# Substitutions in a minibinder against a Prevotellaceae maintenance system killer protein

The target is a maintenance system killer protein from Prevotellaceae, or possibly one domain of it: MQSIHISTLRKILSSPEPIDIRLWTRSGEIQSWHRCISLKYNFYKGTRRMKLLDSNEIRQLRDVCIFEVNGIEVYM

The starting design is a 74-residue minibinder: MRILEAEVIVSKSDTYEEFKRKVFKDLLKFLLNNLSDKISDEEVFSIISEVISSGSVRRKVKDSEVRAKVIIVN

A model of the two together, with the target as the first chain:
Amino acid sequence: MQSIHISTLRKILSSPEPIDIRLWTRSGEIQSWHRCISLKYNFYKGTRRMKLLDSNEIRQLRDVCIFEVNGIEVYM
Amino acid sequence: MRILEAEVIVSKSDTYEEFKRKVFKDLLKFLLNNLSDKISDEEVFSIISEVISSGSVRRKVKDSEVRAKVIIVN
Repeated sequence: MQSIHISTLRKILSSPEPIDIRLWTRSGEIQSWHRCISLKYNFYKGTRRMKLLDSNEIRQLRDVCIFEVNGIEVYM
Repeated sequence: MRILEAEVIVSKSDTYEEFKRKVFKDLLKFLLNNLSDKISDEEVFSIISEVISSGSVRRKVKDSEVRAKVIIVN
């Protein structure tokens, strides 16, 4: 089993390559987002804007809520 | 100063992995709902990690004090 540090996750997010992520929502549910890319990081609010390439939806998240990237567990 | 209290309910039969997931799920929701952009990702991880390792935490975050503990049930 492999895992990556959240600092490595943030490097992956700076790449334009699409990724699959699993994350905790604010309501405590788990979501899976597929083929998404990072568009912009709001340093002031600590949030990241993501685009889901298949639907063209724009969504926001906090990096701390991501626990899996491309099937690899994230830790801190 | 605002006191923010949380209890994480876990089962005596939970594996260590199940325990960690329950603590993370509950405390992430609690911290983000109550503190939003006032708590950094590093502080969130630090608080959750301390609860996992020690069973409780008492820590100041901005104008609030976070108090969280694990309650084990059957």

The site on the target has a nonpolar part, made up of Ile6, Trp24, Val64, Cys65 and Met76, and a charged part that includes Arg10, Arg26, Lys45, Arg62, Asp63 and Glu73. Arg26 sits in a short loop between the strands carrying Trp24 and Gly28. Nothing here has been assayed; every structure and every change in binding is a model's prediction. Each variant is built on the best design so far, the baseline, and compared with it.

1. D41M replaces an aspartate in the binder's second helix. The starting design cannot be placed reliably on the target, so Asp41 has no contacts we can assign. The variant shows reduced predicted binding and is set aside. Its placement is also uncertain, which leaves no structural explanation for the loss.

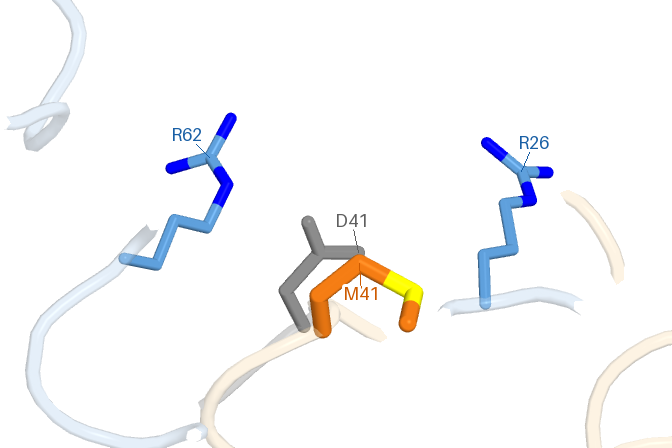
D41M near target Arg26 and Arg62, with the old binder laid onto the new pose, the old side chain in gray, the new one in orange and target residues in blue. Each close-up shows one of several predicted models, with close polar atoms joined by dashes; the discussion ignores those that don't recur across predictions.

2. K29I changes a lysine in the first helix, again with no trustworthy contacts to start from. Predicted affinity rises sharply, and this becomes the baseline. The binder now takes a defined position, with Ile29 against target Gly28. Glycine leaves the strand's backbone exposed, and a branched hydrocarbon probably covers that surface better than a flexible, charged lysine.

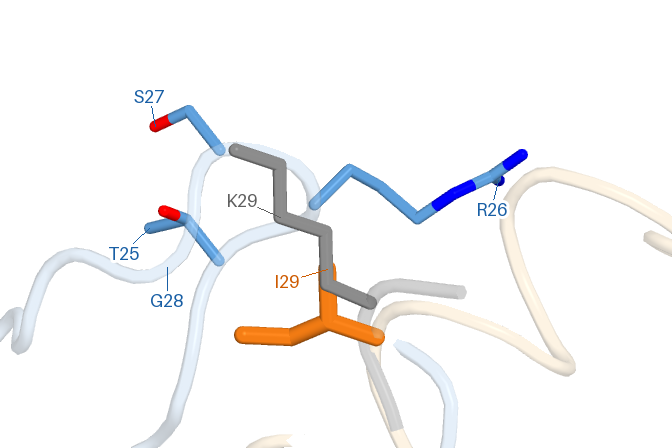
K29I beside target Thr25, Arg26, Ser27 and Gly28.

3. K25L alters the lysine one turn earlier, which lies against target Trp24 and Gly28. The variant is predicted to be a weaker binder, so Lys25 stays. Leucine keeps the contact with Trp24 but loses Gly28, suggesting that lysine's long, unbranched chain fits here better.

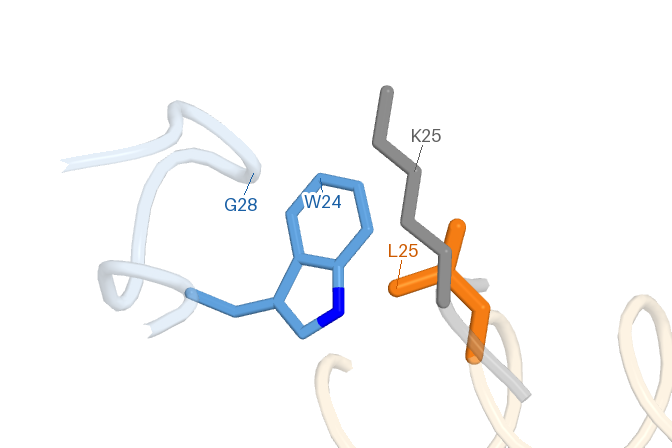
K25L with target Trp24 and Gly28.

4. L28Y replaces a first-helix leucine nestled among target Trp24, Val64 and Cys65. The variant shows greatly reduced binding in the model and is dropped. The binder no longer has a reliable placement, most likely because a rigid ring with a polar tip cannot fit the nonpolar space that leucine fills.

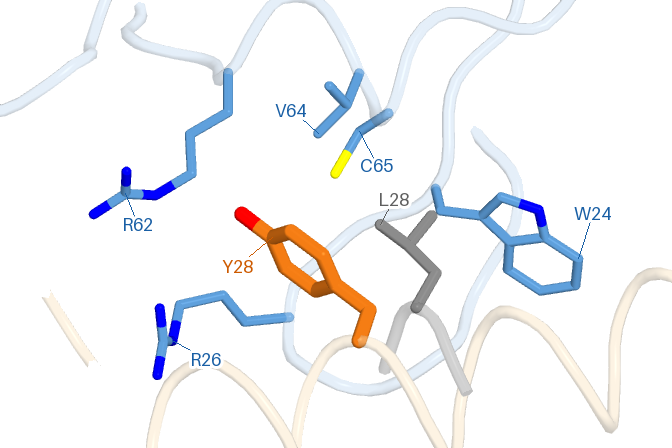
L28Y with target Trp24, Arg26, Arg62, Val64 and Cys65.

5. K25Q+E42K changes the lysine lying on target Trp24 and Gly28, along with a second-helix glutamate that forms a salt bridge with target Arg10. Computed affinity falls steeply, and neither is kept. Gln25 touches only Trp24, Lys42 finds no stable partner, and binder Leu32 stops packing against target Arg26. Reversing the charge opposite Arg10 is a plausible cost, though the two effects cannot be separated.

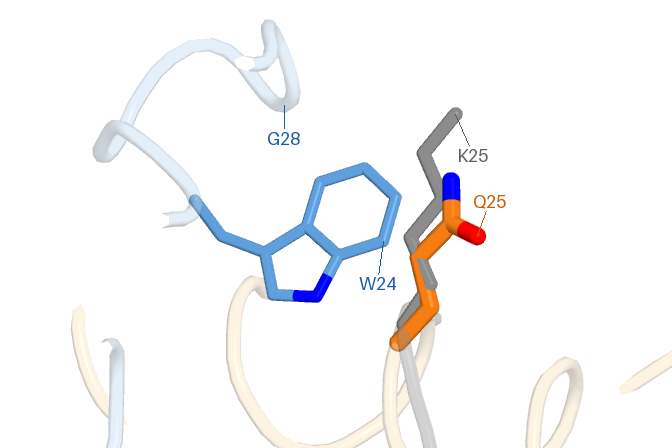
K25Q with target Trp24 and Gly28.

6. F45L trims a second-helix residue that contacts target Ile6, Val64 and Met76. The variant is a much stronger binder by prediction and becomes the baseline. Leu45 touches the same residues, so the contacts alone do not explain the gain. A smaller, more adaptable side chain may let the helix settle more comfortably.

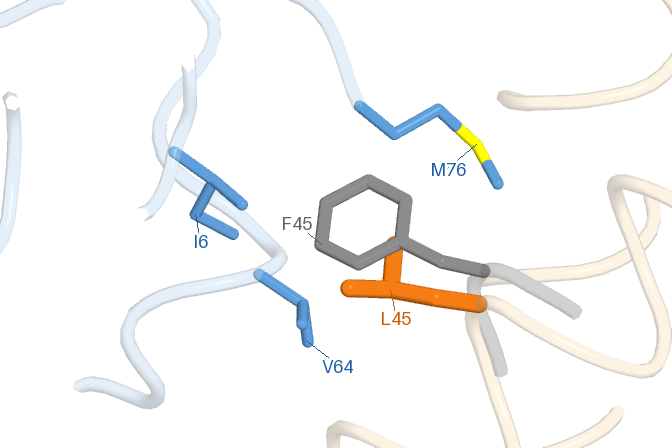
F45L with target Ile6, Val64 and Met76.

7. I29Q puts an amide in place of the isoleucine covering target Gly28. The variant shows much reduced predicted binding, and Ile29 stays. Glutamine still reaches Gly28, so touching it is apparently insufficient: the contact seems to need a nonpolar side chain.

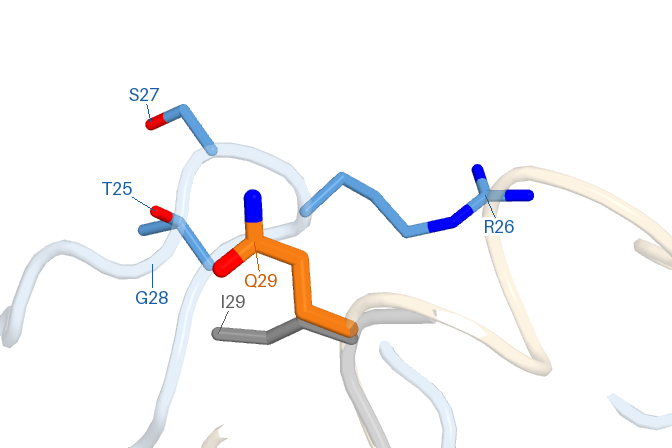
I29Q beside target Thr25, Arg26, Ser27 and Gly28.

8. I29D exchanges the same isoleucine over Gly28 for a short acid. Modelled affinity falls far below that of the baseline, which stands. The binder loses its defined placement, recalling the uncertainty seen with lysine here. Shedding water from a charged group without a compensating partner is probably too costly.

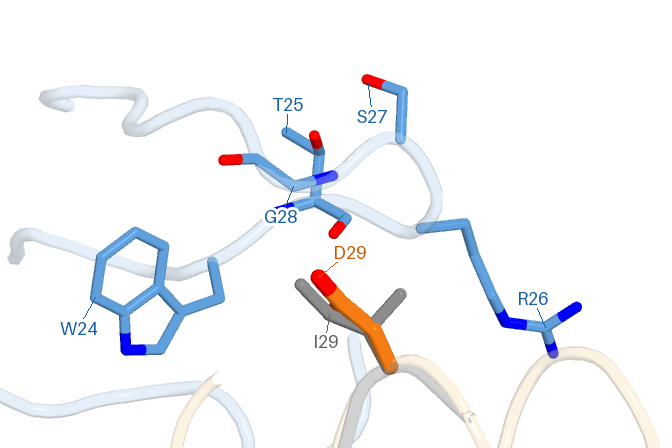
I29D, with the variant laid onto the earlier design's pose, beside target Trp24, Thr25, Arg26, Ser27 and Gly28.

9. F24M+K25I changes first-helix neighbours that rest on target Met76 and Trp24, respectively. The variant is expected to be a far weaker binder and is discarded. Both new residues keep those partners, but binder Leu32 loses its packing with target Arg26. The altered shapes may shift the helix, though neither substitution can be singled out.

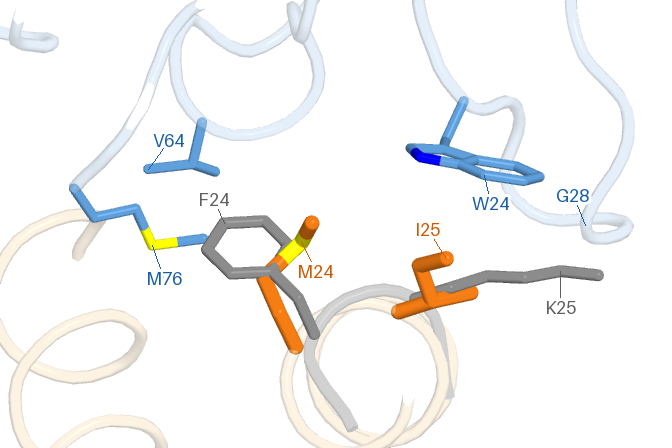
F24M+K25I with target Trp24, Gly28, Val64 and Met76.

10. F24Y+S36D changes the phenylalanine on target Met76 and a serine in the loop after the first helix. Ser36 hydrogen-bonds to target Arg26 and, through its backbone, to Arg62. The variant shows improved predicted binding, and both substitutions enter the baseline. Tyr24 keeps Met76 and adds a hydrogen bond to the backbone of target Val64. Asp36 forms a salt bridge with Arg26 while preserving the bond to Arg62. Either new interaction, or both, could account for the gain.

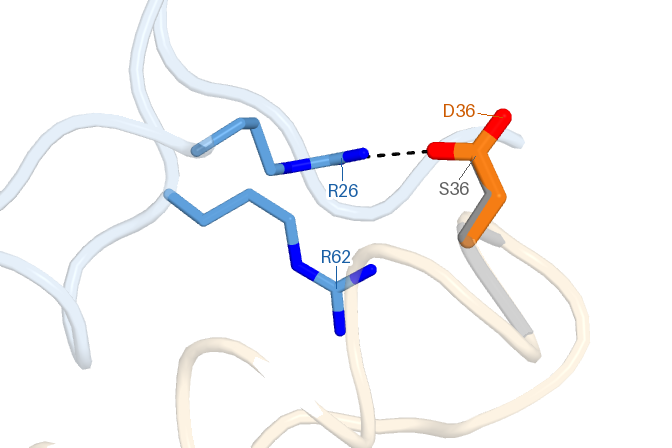
S36D with target Arg26 and Arg62.

11. I29D is now made on the updated baseline, where Ile29 still covers target Gly28. Predicted affinity again falls sharply, and isoleucine is retained. This time the binder can be placed, but Asp29 makes no lasting contact and binder Asn33 loses both its hydrogen bond and its packing with target Arg26. Binder Tyr24 gains a contact with target Trp24, which evidently does not make up for the disruption.

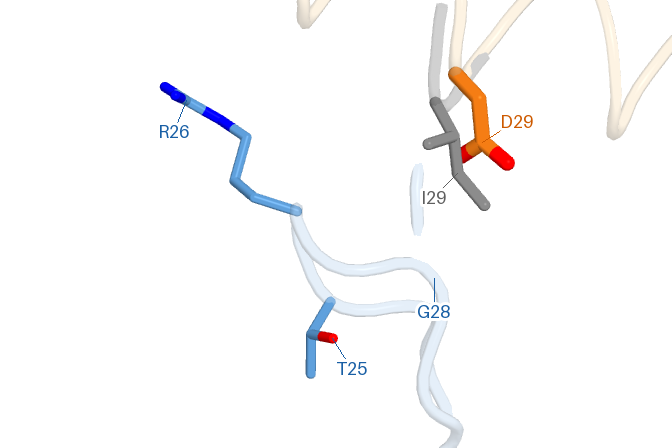
I29D beside target Thr25, Arg26 and Gly28.

12. S64I+V70L alters two residues in the binder's third strand, neither in regular contact with the target. The variant is about the same as the baseline in computed binding and is not carried forward. The new side chains do not engage the target either, which probably explains the indifference.

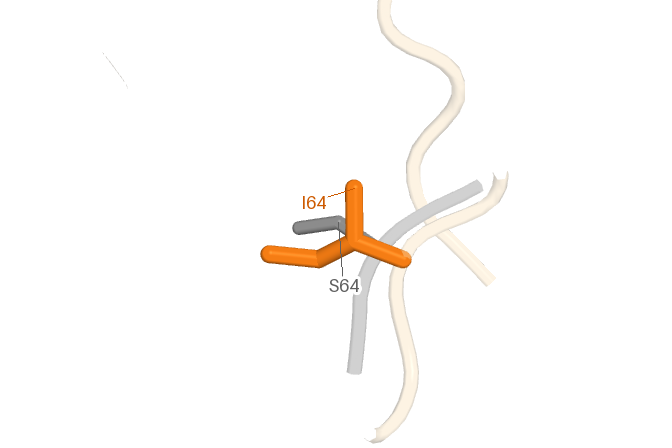
S64I, with no target residue close enough to be drawn.

13. N33Y+E42W introduces two aromatics. Asn33, in the first helix, leans on target Arg26 and hydrogen-bonds to its backbone, while Glu42 pairs with target Arg10. The variant shows reduced binding in the model and is dropped. Tyr33 only grazes Arg26, Trp42 has no consistent partner, and binder Leu32 loses its backbone hydrogen bond and packing with Arg26. Bulk seems a poor substitute for these polar interactions, although each position's share is unknown.

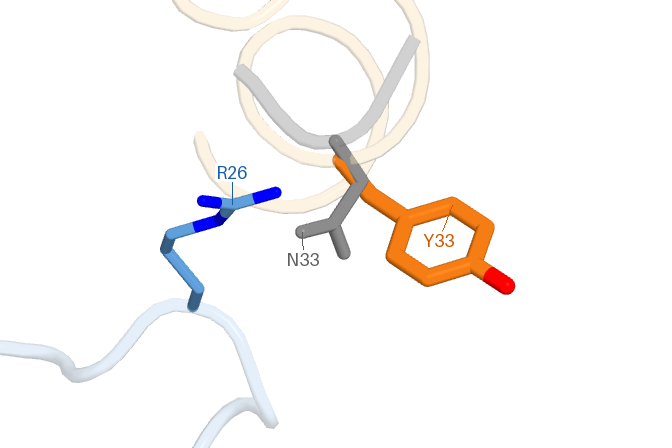
N33Y with target Arg26.

14. D36Y replaces the loop aspartate that pairs with target Arg26 and bonds through its backbone to Arg62. Predicted affinity falls, so Asp36 stays. Tyrosine keeps the backbone bond and lies against Arg26, but the salt bridge is gone, as is the hold of binder Leu32 on that arginine. This single substitution suggests that the negative charge is useful in its own right.

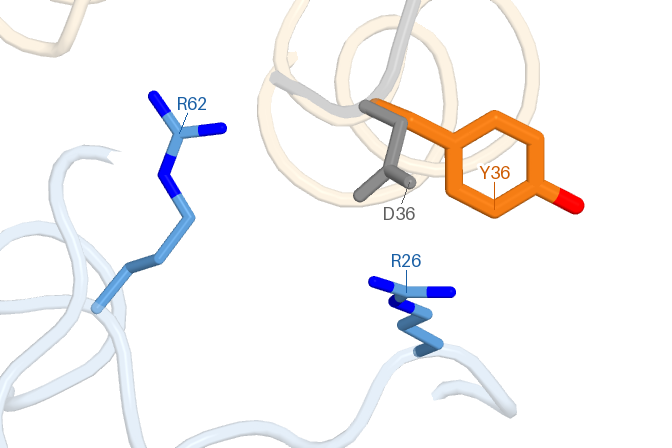
D36Y with target Arg26 and Arg62.

15. K25N+D36R changes the lysine on target Trp24 and the aspartate paired with target Arg26. The variant is predicted to be a much weaker binder, and the baseline stands. Asn25 still meets Trp24, and Arg36 keeps the backbone bond to Arg62 but brings a positive charge close to Arg26. Binder Leu32 lets go of Arg26, and Asn33 no longer packs against it. Repulsion is a likely cause, and shortening residue 25 may contribute.

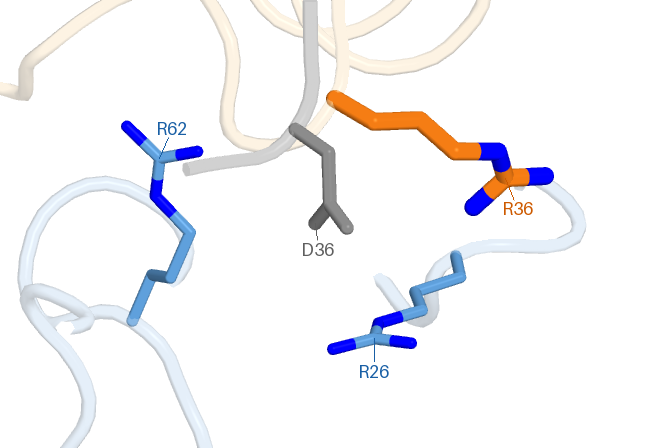
D36R with target Arg26 and Arg62.

16. Y24H+L32V shrinks two first-helix residues. Tyr24 touches target Met76 and bonds to the Val64 backbone, while Leu32 lies against target Arg26 and Arg62 and makes a backbone hydrogen bond to Arg26. The variant shows strongly reduced predicted binding and is discarded. His24 keeps Met76 but loses the bond to Val64, whereas Val32 retains leucine's contacts. Elsewhere, binder Leu28 loses target Trp24 and binder Asn33 gains a hydrogen bond to Arg26. Histidine's shorter reach and valine's lower helix propensity could both matter.

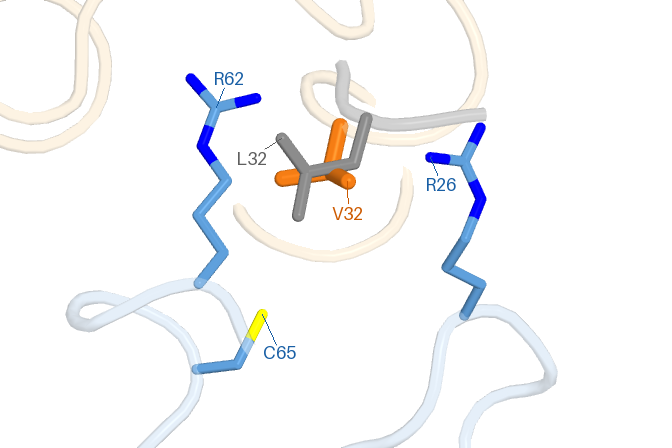
L32V with target Arg26, Arg62 and Cys65.

17. D37Q neutralizes a loop aspartate that just brushes target Lys45 and Arg62. Computed affinity stays roughly level, and Asp37 is retained. Gln37 packs against Lys45, but this peripheral contact appears to bring no net benefit.

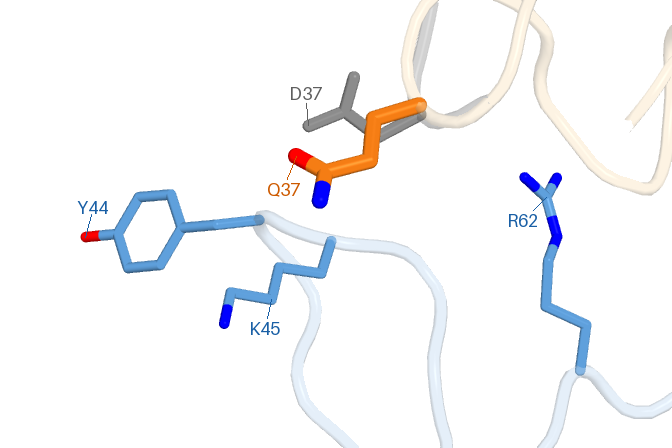
D37Q with target Tyr44, Lys45 and Arg62.

18. N33A removes the amide that rests on target Arg26 and bonds to its backbone. The variant is a weaker binder in the model, so Asn33 stays. Alanine makes no sustained contact, and binder Leu32 also loses its packing with Arg26. The asparagine may help hold the target's loop where neighbouring residues can engage it.

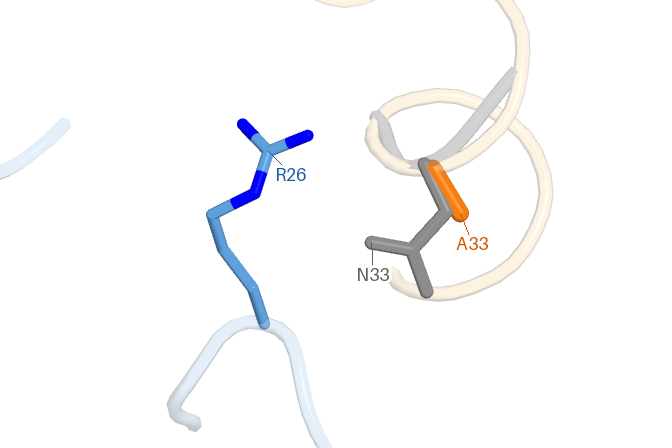
N33A with target Arg26.

19. L45W enlarges the leucine seated on target Ile6, Val64 and Met76. The variant shows reduced predicted binding and is not kept. Trp45 retains those partners and adds target Arg10, while binder Val44 now reaches target Val64, so more contacts need not mean a better fit. With phenylalanine also inferior to leucine, this patch seems to prefer a moderate aliphatic side chain to a ring.

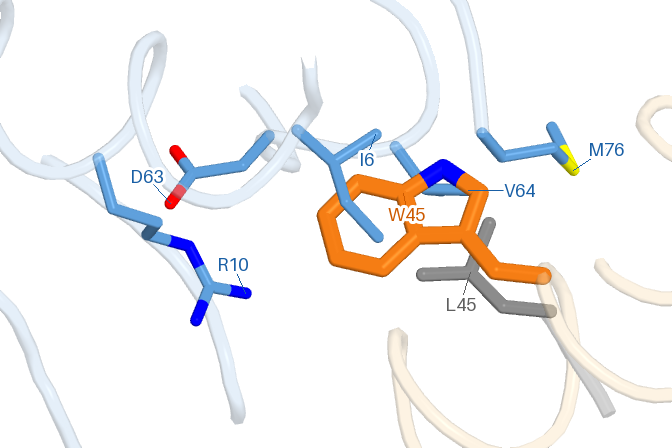
L45W with target Ile6, Arg10, Asp63, Val64 and Met76.

The best design overall is variant 10, which carries F24Y+K29I+S36D+F45L relative to the start. It is predicted to bind far better than the starting design, with a confidently modelled interface. Its sequence is: MRILEAEVIVSKSDTYEEFKRKVYKDLLIFLLNNLDDKISDEEVLSIISEVISSGSVRRKVKDSEVRAKVIIVN

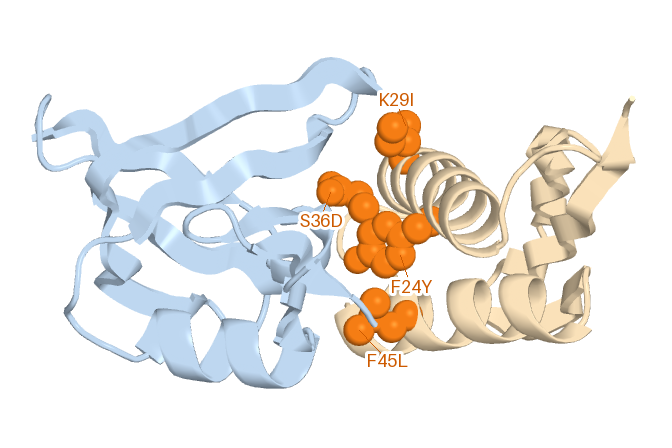
The whole final complex, with the target in pale blue, the binder in pale orange and the side chains that differ from the start as orange spheres.

Against this target, the predictions favor two helices that present medium-sized aliphatic side chains: binder Ile29 over target Gly28, Leu28 among target Trp24, Val64 and Cys65, and Leu45 on target Ile6, Val64 and Met76. Ile29 and Leu45 each bring a large predicted gain on their own. Alongside them, lysine is the best residue tried at binder position 25, against target Trp24. Tyrosine at position 24 both covers target Met76 and bonds to the Val64 backbone, although its contribution is never isolated.

Around that core, the predictions favor acids and hydrogen-bonding groups facing the target's arginines. Binder Leu32, Asn33 and Asp36 together hold target Arg26, and many variants with weaker predicted binding loosen that grip. Binder Asp41 forms salt bridges with target Arg10 and Arg62, and Glu42 with Arg10. The final model also has binder Arg21 paired with target Glu73, the Ile39 backbone bonded to target Arg62, and Ile48 against target Met76, though no variant tests these.

The predictions argue against polar or charged residues at binder position 29, aromatic rings at 28 or 45, and loss of the amide at 33 or the acid at 36. Positive charges at 36 or 42, opposite the arginines, also look unfavorable, though that evidence comes from paired substitutions. The changes tried at position 37 and on the third strand make little predicted difference.